The starting design is an antibody Fv, a heavy-chain and a light-chain variable domain, modelled against an integrase DNA-binding domain-containing protein from Enterobacterales. The binding effects on this page come from computation, as do the structures; nobody has measured them. Each mutant is built from the reference, meaning the best design so far, and is compared with it. Residues are numbered sequentially along each chain.

Target sequence: METFKFTKAKLESLPPAERGQVEYGDTVVNGLRIRIGTSGVKSFCISRKRNGKFIRAILGRFPDLSIDNARAKALEVLG

Starting design: VH: EVQLVESGGGLVQPGGSLRLSCAASGFTFSRYAMHWVRQAPGKGLEWVSAIMPNGSNTYYADSVKGRFTISRDNSKNTLYLQMNSLRAEDTAVYYCARARLIGKHIFFDFDVWGQGTLVTVSS VL: DIQMTQSPSSLSASVGDRVTITCQASQDIGDNVNWYQQKPGKAPKLLIYDASRLLTGVPSRFSGSGSGTDFTFTISSLQPEDIATYYCQQDDAWPFTFGQGTKVEIK

Structure prediction before any mutation:
Amino acid sequence: METFKFTKAKLESLPPAERGQVEYGDTVVNGLRIRIGTSGVKSFCISRKRNGKFIRAILGRFPDLSIDNARAKALEVLG
Amino acid sequence: EVQLVESGGGLVQPGGSLRLSCAASGFTFSRYAMHWVRQAPGKGLEWVSAIMPNGSNTYYADSVKGRFTISRDNSKNTLYLQMNSLRAEDTAVYYCARARLIGKHIFFDFDVWGQGTLVTVSS
Amino acid sequence: DIQMTQSPSSLSASVGDRVTITCQASQDIGDNVNWYQQKPGKAPKLLIYDASRLLTGVPSRFSGSGSGTDFTFTISSLQPEDIATYYCQQDDAWPFTFGQGTKVEIK
């Protein structure tokens, strides 16, 4: 999984997935991801192991949910 | 050796058109986002346009939107700027610039610049 | 659009002086500021990215700091070869924008 510091410009520049979904990780908040489907819809999510199981939670859509708010939500859930 | 070389500048009348080219060498051009940045004589830098590696997304400054078109030909390692409906305020040195890439991370700082090509829009 | 306001517009200093240039963004941009040097007749050259990180090969007398809206660029000991115009630039959001530049001269 490719990682980079999330910015508005970088997230806007991400293309729709050719098939399925593509995920990128934020370098500022470990565990925060942006997921992009074939439609081009971009959803912030987290993926974490809790009690031996992987849990994925959708935090909201970019740009309606801001990067700062997505980071805050991710820290709250991961924390 | 990483190089960017602009060409196609010159003198043009208001309302005219001009196409700038930027030849890239020494790196895998198709992996990098590319930009145009201009500088009017004696003035500061102004970002003009960007194009993503596969050409799918383009971005423009409000001052040029609808008049300028950025494009690329990855098979020729060349970036283009088609400038239409030129105005006196478009007079500038036009630089092409590469967005820096470290590993698989994409950055939008400009680590490689060309020498620039002068566009003069004058009656 | 994010406006970048750079101060001062020009300055004159002696060799060995500490030089400080500031840049203010019209909104919170985190650390998403780059600093460029442009010598007369030349293309700009990237010195600092992510507000404070020196590009490899850039002399250590150059530094940057700041986060949010207020950013500072410093030359700890001005050298004759540092005569140039310096620009801040934000890459947080489209369209990218530059400060108006600070011309640094030796007096």
């Amino acid at each position: 999984m490719e990682t980079f510091k999330f910015t508005k410009a970088k997230l806007e520049s991400l293309p729709p997935a050719e098939r399925g979904q593509v995920e990128y990780g934020d370098t500022v908040v470990n565990g925060l991801r942006i997921r992009i489907g074939t439609s081009g819809v971009k959803s912030f999510c987290i993926s974490r192991k809790r009690n031996g199981k992987f849990i994925r939670a959708i935090l909201g859509r970019f740009p309606d949910l801001s990067i700062d708010n997505a980071r805050a939500k991710a820290l709250e859930v991961l924390g | 050796e990483v190089q960017l070389v602009e060409s196609g500048g010159g003198l043009v009348q208001p309302g005219g058109s001009l196409r700038l080219s930027c030849a890239a060498s020494g790196f895998t051009f198709s992996r990098y986002a590319m930009h145009w940045v201009r500088q009017a004589p004696g003035k500061g830098l102004e970002w003009v346009s960007a194009i993503m590696p596969n050409g799918s997304n383009t971005y423009y400054a409000d001052s040029v939107k609808g008049r300028f078109t950025i494009s690329r030909d990855n098979s020729k390692n060349t970036l283009y700027l088609q400038m239409n409906s030129l105005r006196a305020e478009d007079t500038a040195v036009y630089y092409c610039a590469r967005a820096r890439l470290i590993g698989k991370h994409i950055f939008f700082d400009f680590d490689v610049w060309g020498q620039g090509t002068l566009v003069t829009v004058s009656s | 659009d994010i406006q970048m306001t750079q101060s001062p517009s020009s300055l004159s200093a002696s060799v060995g002086d500490r030089v400080t240039i500031t840049c203010q963004a019209s909104q919170d941009i985190g650390d998403n500021v780059n600093w460029y040097q442009q010598k007369p007749g030349k293309a700009p050259k990237l010195l600092i990215y992510d507000a404070s990180r020196l590009l490899t090969g850039v002399p250590s007398r150059f530094s940057g700091s700041g986060s949010g809206t207020d950013f500072t660029f410093t030359i700890s000991s001005l050298q004759p070869e540092d005569i140039a115009t310096y620009y801040c630039q934000q890459d947080d959001a489209w369209p990218f924008t530059f400060g108006q530049g600070t011309k640094v001269e030796i007096k």

The antibody sits over the target's N-terminal segment and the helix residues that follow it, a surface rich in lysine. On the heavy-chain side, Met52, Asn57 and Tyr59 of CDR-H2 meet target Ser13, while Lys104, Ile106 and Phe108 of CDR-H3 lie along target Glu2, Ala9 and Lys10. On the light-chain side, Asp31, Asn32 and Asp50 surround target Lys5. Asp92, Ala93, Trp94 and Phe96 of CDR-L3 cover target Lys8 and Ala9, with Trp94 also reaching Glu12.

The first mutation is heavy-chain Y59F, in CDR-H2. Modeling suggests that, upon this change, the binder gains affinity for the target. Tyr59 hydrogen-bonds through its side chain to the backbone of target Glu12 and Ser13 and rests against Ser13. Phe59 keeps only the Ser13 packing. A likely reading is that the hydroxyl costs more to bury than its hydrogen bonds return. Y59F is carried forward.

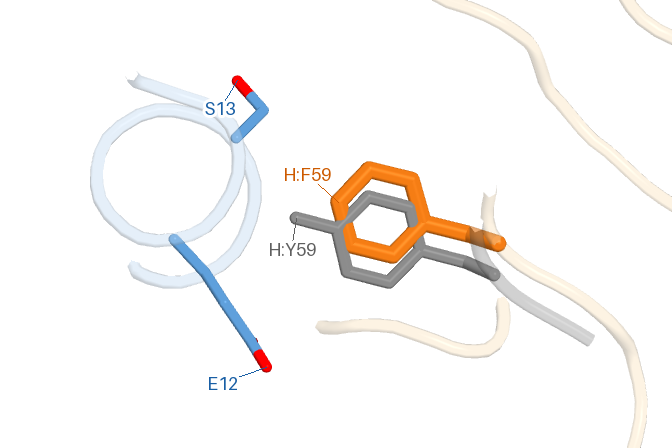
Heavy-chain Y59F near target Glu12 and Ser13, with the old side chain in gray, the new one in orange and the target's residues in blue. Throughout, dashed lines are the polar contacts of just the one model drawn; the text goes by what most predictions agree on, which may be fewer bonds.

The next mutant pairs heavy-chain F108V, in CDR-H3, with light-chain D50W, in CDR-L2. Next to the reference, it is predicted to bind the target worse. Phe108 covers target Ala9 and Lys10, whereas the smaller Val108 reaches only Lys10. Asp50 forms a salt bridge with target Lys5, which Trp50 replaces with plain packing. Lost surface and lost charge pairing may both matter, but the pair can't be separated. The reference stays.

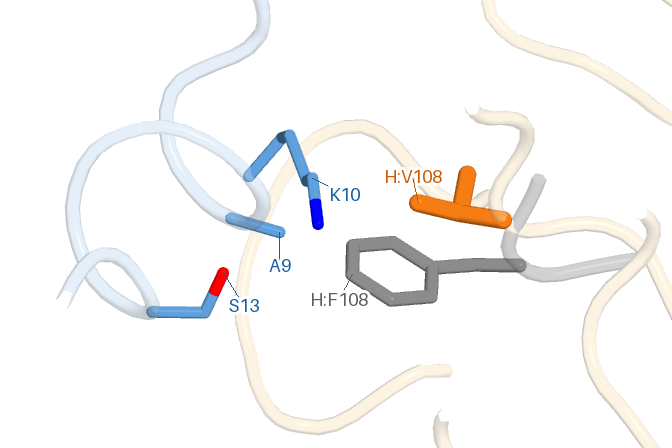
Heavy-chain F108V beside target Ala9, Lys10 and Ser13.

Light-chain D92A, in CDR-L3, comes next. It is a mutant whose predicted binding is much weaker than that of the reference. Asp92 makes a salt bridge with target Lys8 and backbone-to-backbone hydrogen bonds with Lys8 and Ala9. With Ala92 the model no longer places the antibody reliably, so there are no new contacts to read. The probable cause is the missing negative charge opposite Lys8. The mutation is dropped.

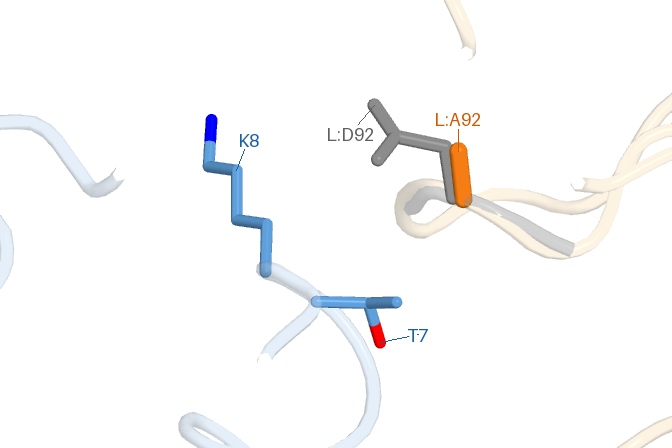
Light-chain D92A near target Thr7 and Lys8.

Light-chain F96I also falls in CDR-L3. As a variant of the reference, it is predicted to be a much weaker binder of the target. Phe96 lies against target Ala9; with Ile96, the modelled placement becomes unreliable. Ile is still hydrophobic, so the loss probably reflects the shape and size of the aromatic ring rather than greasiness alone. Phe96 stays in the reference.

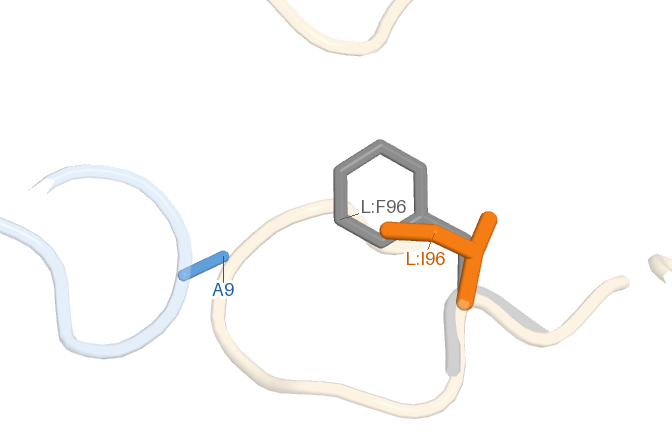
Light-chain F96I at target Ala9.

Light-chain D92S returns to the position facing target Lys8. With this mutation, the binder may well bind the target far less avidly, according to the predictions. Ser92 is small and polar but uncharged, and once more the model finds no dependable placement. Polarity alone apparently can't stand in for the carboxylate that pairs with Lys8. The reference keeps Asp92.

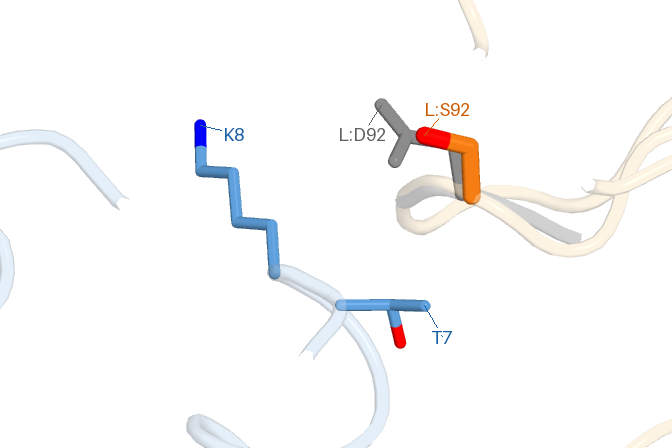
Light-chain D92S near target Thr7 and Lys8.

The next mutant joins heavy-chain N57R, in CDR-H2, with light-chain G30S, in CDR-L1. Assuming the binder acquires both, the complex with the target is predicted to be more stable. Asn57 hydrogen-bonds to the backbone of target Ser13; Arg57 instead packs against Ser13, and its positive charge sits near that of target Lys42. Position 30 has no steady target contact before or after. The contacts don't clearly explain the gain, and neither mutation can claim it alone. Both are carried forward.

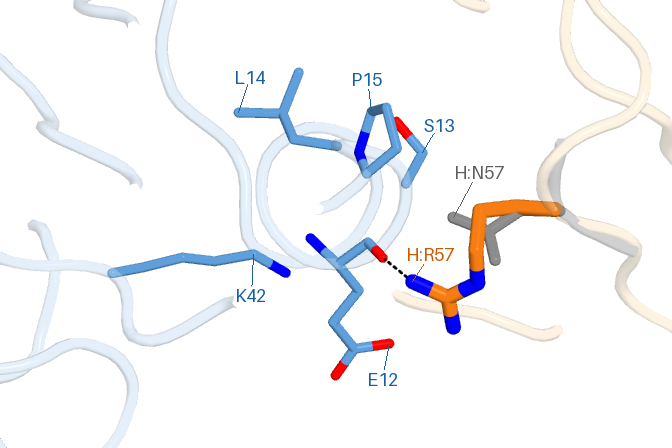
Heavy-chain N57R among target Glu12, Ser13, Leu14, Pro15 and Lys42.

Heavy-chain K104R, in CDR-H3, is combined with light-chain F96Y, in CDR-L3. Modeling suggests that, upon this double change, the binder loses much of its affinity for the target. In the reference, Lys104 has only light contact with target Glu2 and Thr3, while Phe96 packs against Ala9. No reliable placement survives in the mutant. Arg keeps the positive charge of Lys, and Tyr adds a polar hydroxyl at a hydrophobic contact, so the light-chain change is a plausible culprit, though not an isolated one. Neither is kept.

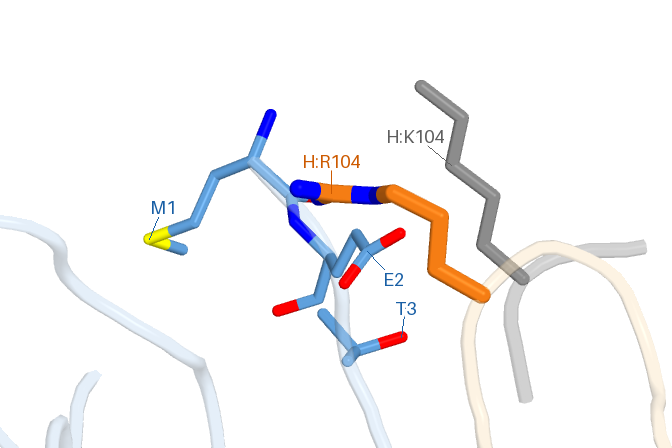
Heavy-chain K104R laid onto the earlier design's pose, near target Met1, Glu2 and Thr3.

Light-chain D92L puts a larger hydrophobic side chain opposite target Lys8. Next to the reference, this mutant is predicted to bind the target much worse. The salt bridge can't form with Leu92, and the model again gives no trustworthy arrangement of the two partners. An uncharged, greasy group is presumably a poor match for a lysine. Asp92 remains.

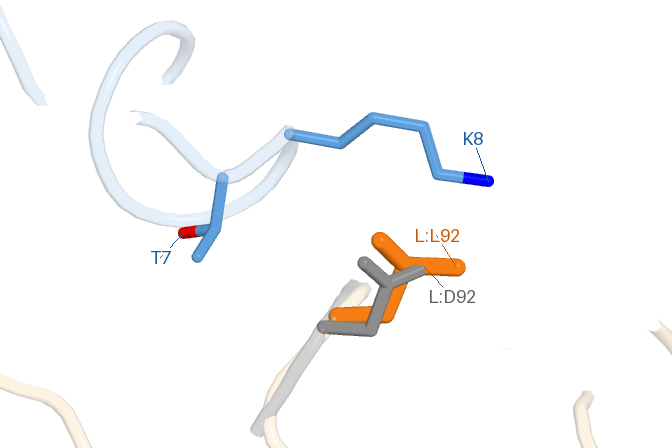
Light-chain D92L laid onto the earlier design's pose, near target Thr7 and Lys8.

Another double mutant carries heavy-chain F59N, in CDR-H2, and light-chain N32W, in CDR-L1. Its binding to the target is predicted to be much weaker than that of the reference. Phe59 packs against target Ser13, and Asn32 hydrogen-bonds to target Lys5. The mutant has no reliable placement. One change removes an aromatic ring and the other swaps a compact polar group for a bulky one; either could be responsible, or both. The reference is unchanged.

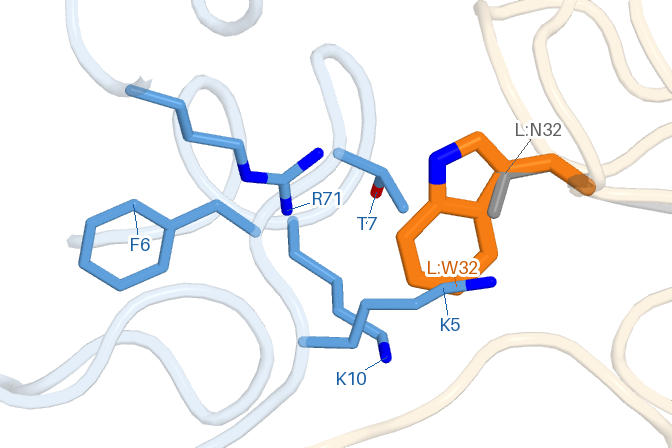
Light-chain N32W laid onto the earlier design's pose, near target Lys5, Phe6, Thr7, Lys10 and Arg71.

Heavy-chain H105L changes a CDR-H3 residue that only grazes target Thr3, Phe4 and Thr27. As a variant of the reference, it is predicted to be a much weaker binder of the target. Yet Leu105 packs more firmly against Thr3 and Phe4 than His105 does. The contacts therefore don't explain the drop, and extra hydrophobic touch is no guarantee of a better complex. His105 stays.

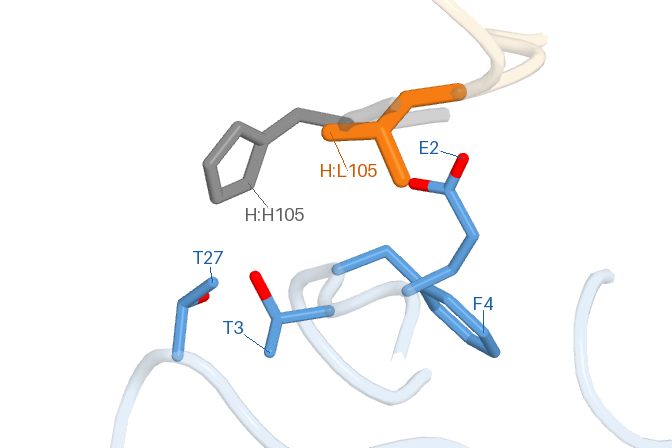
Heavy-chain H105L near target Glu2, Thr3, Phe4 and Thr27.

Heavy-chain F59Y puts the original tyrosine back into the current reference. With it, the binder may well bind the target less avidly, the predictions indicate. Tyr59 still packs against target Ser13, but here it doesn't recover its earlier hydrogen bonds to the target backbone. The added hydroxyl thus seems to bring a burial cost without a visible return. Phe59 remains.

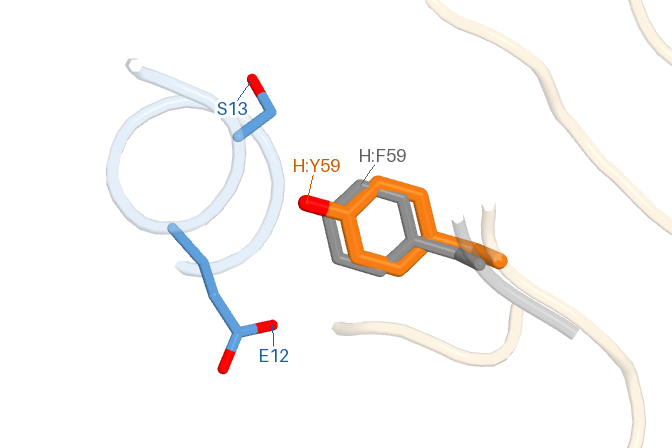
Heavy-chain F59Y beside target Glu12 and Ser13.

Heavy-chain F59I keeps the position hydrophobic but removes the ring. Assuming the binder acquires it, the complex with the target is predicted to be far less stable. Ile59 has no steady contact with the target, so the packing on Ser13 is gone, although light-chain Trp94 gains a hydrogen bond to Ser13. The flat aromatic ring probably fills this spot in a way the branched chain can't. Phe59 is kept.

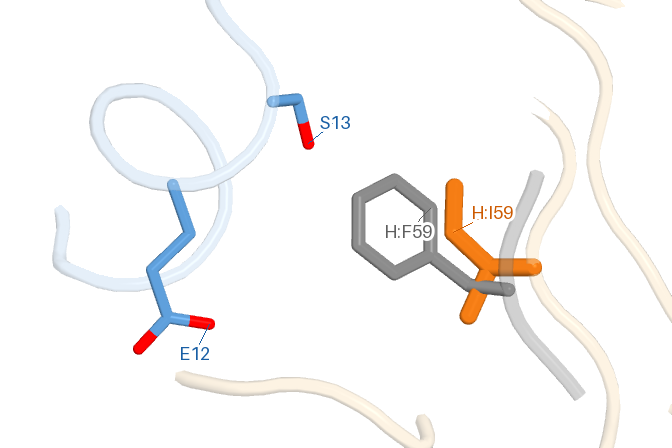
Heavy-chain F59I beside target Glu12 and Ser13.

Heavy-chain H105D, in CDR-H3, is paired with light-chain D92T, in CDR-L3. Modeling suggests that, upon these mutations, the binder loses much of its affinity for the target. Asp105 gains packing on target Phe4 and a salt bridge with Lys10. Thr92 keeps the backbone hydrogen bonds to Lys8 and Ala9 but loses the salt bridge with Lys8, and heavy-chain Arg57 comes away from Ser13. The missing charge at position 92 may outweigh the new one at 105, but the two effects aren't separated. Neither is carried forward.

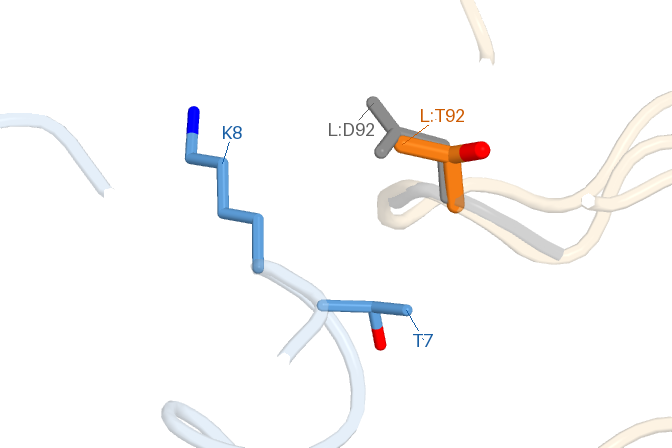
Light-chain D92T near target Thr7 and Lys8.

Heavy-chain H105F and F108N together change two CDR-H3 positions. Next to the reference, the double mutant is predicted to bind the target much worse. Phe105 packs against target Phe4, but Asn108 has only slight contact with Ala9 and Lys10, where Phe108 packs well. Ile106 also loses its backbone hydrogen bond to Lys10. Replacing a large ring with a small polar group probably weakens the contact at 108, though the share of each mutation is unknown. The reference stands.

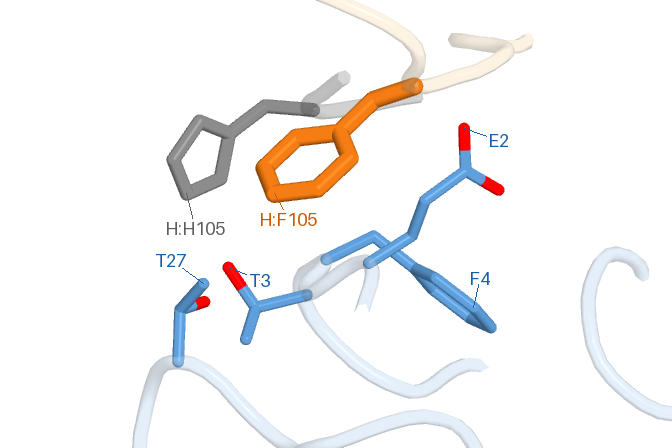
Heavy-chain H105F near target Glu2, Thr3, Phe4 and Thr27.

Light-chain D31Y, in CDR-L1, alters one of the acidic residues around target Lys5. The mutant's binding to the target is predicted to be weaker than that of the reference. Asp31 forms a salt bridge with Lys5; Tyr31 packs against the same lysine without a charge to offer. The lost charge pairing is the likely reason. Asp31 is retained.

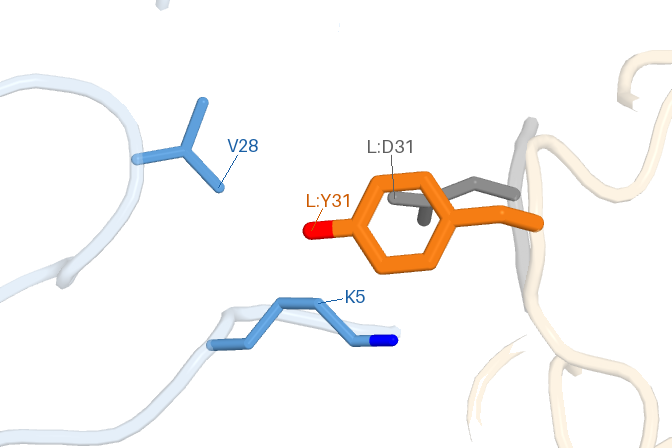
Light-chain D31Y near target Lys5 and Val28.

Heavy-chain H105E places an acidic side chain in CDR-H3. As a variant of the reference, it is predicted to be a stronger binder of the target. Glu105 packs against target Thr27, and neighboring Ile106 gains packing on Glu2 and a backbone-to-backbone hydrogen bond with Thr3. A negative charge may suit this lysine-rich surface, but no salt bridge from Glu105 appears in the model, so that remains a guess. H105E becomes part of the reference.

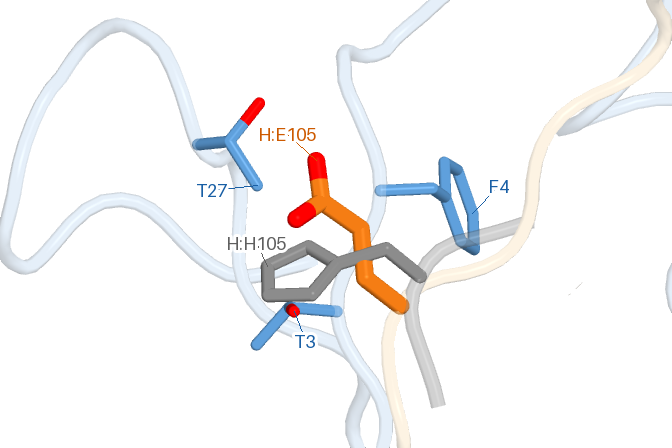
Heavy-chain H105E near target Thr3, Phe4 and Thr27.

With no further mutants to compare, this last reference is the overall best. It carries heavy-chain N57R, Y59F and H105E and light-chain G30S, and is predicted to bind far better than the starting design.

Final design: VH: EVQLVESGGGLVQPGGSLRLSCAASGFTFSRYAMHWVRQAPGKGLEWVSAIMPNGSRTFYADSVKGRFTISRDNSKNTLYLQMNSLRAEDTAVYYCARARLIGKEIFFDFDVWGQGTLVTVSS VL: DIQMTQSPSSLSASVGDRVTITCQASQDISDNVNWYQQKPGKAPKLLIYDASRLLTGVPSRFSGSGSGTDFTFTISSLQPEDIATYYCQQDDAWPFTFGQGTKVEIK

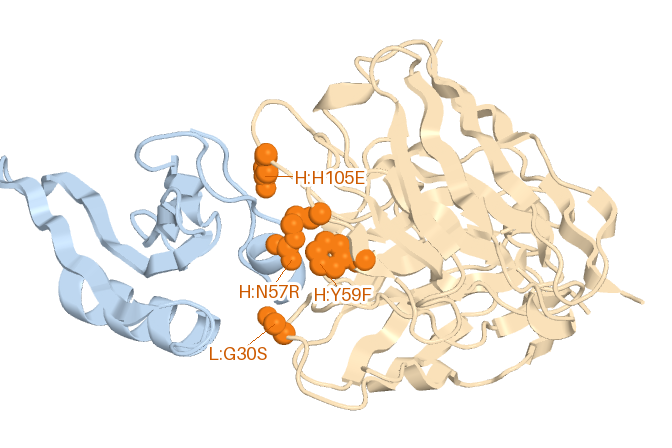
The whole final complex, with the target in pale blue, the binder in pale orange and the side chains that differ from the start as orange spheres.

Taken together, the predictions favor a binder that answers the target's lysines with acid and its small helix residues with aromatic rings. Light-chain Asp92 is the clearest case: Ala, Ser and Leu each fare far worse alone, and Thr does so alongside another mutation. Asp31 also merits its charge opposite Lys5; Asp50 probably does too, but it is tested only in a pair. At light-chain 96, Phe is favored over Ile, while the case against Tyr is less certain because it comes with K104R.

Heavy-chain 59 wants an aromatic ring without a hydroxyl: Phe outranks Tyr, and Ile is far worse. Phe108 looks valuable for its bulk over Ala9 and Lys10, though both replacements come with a second mutation. At heavy-chain 105, Glu is favored over His, and Leu is strongly disfavored; Asp and Phe appear only in losing pairs. Arg57 and light-chain Ser30 are worth keeping together, since their separate effects are unknown. The things to avoid are removing acids that face lysines, trading rings for smaller or branched side chains, and assuming that more contact always brings a better predicted outcome.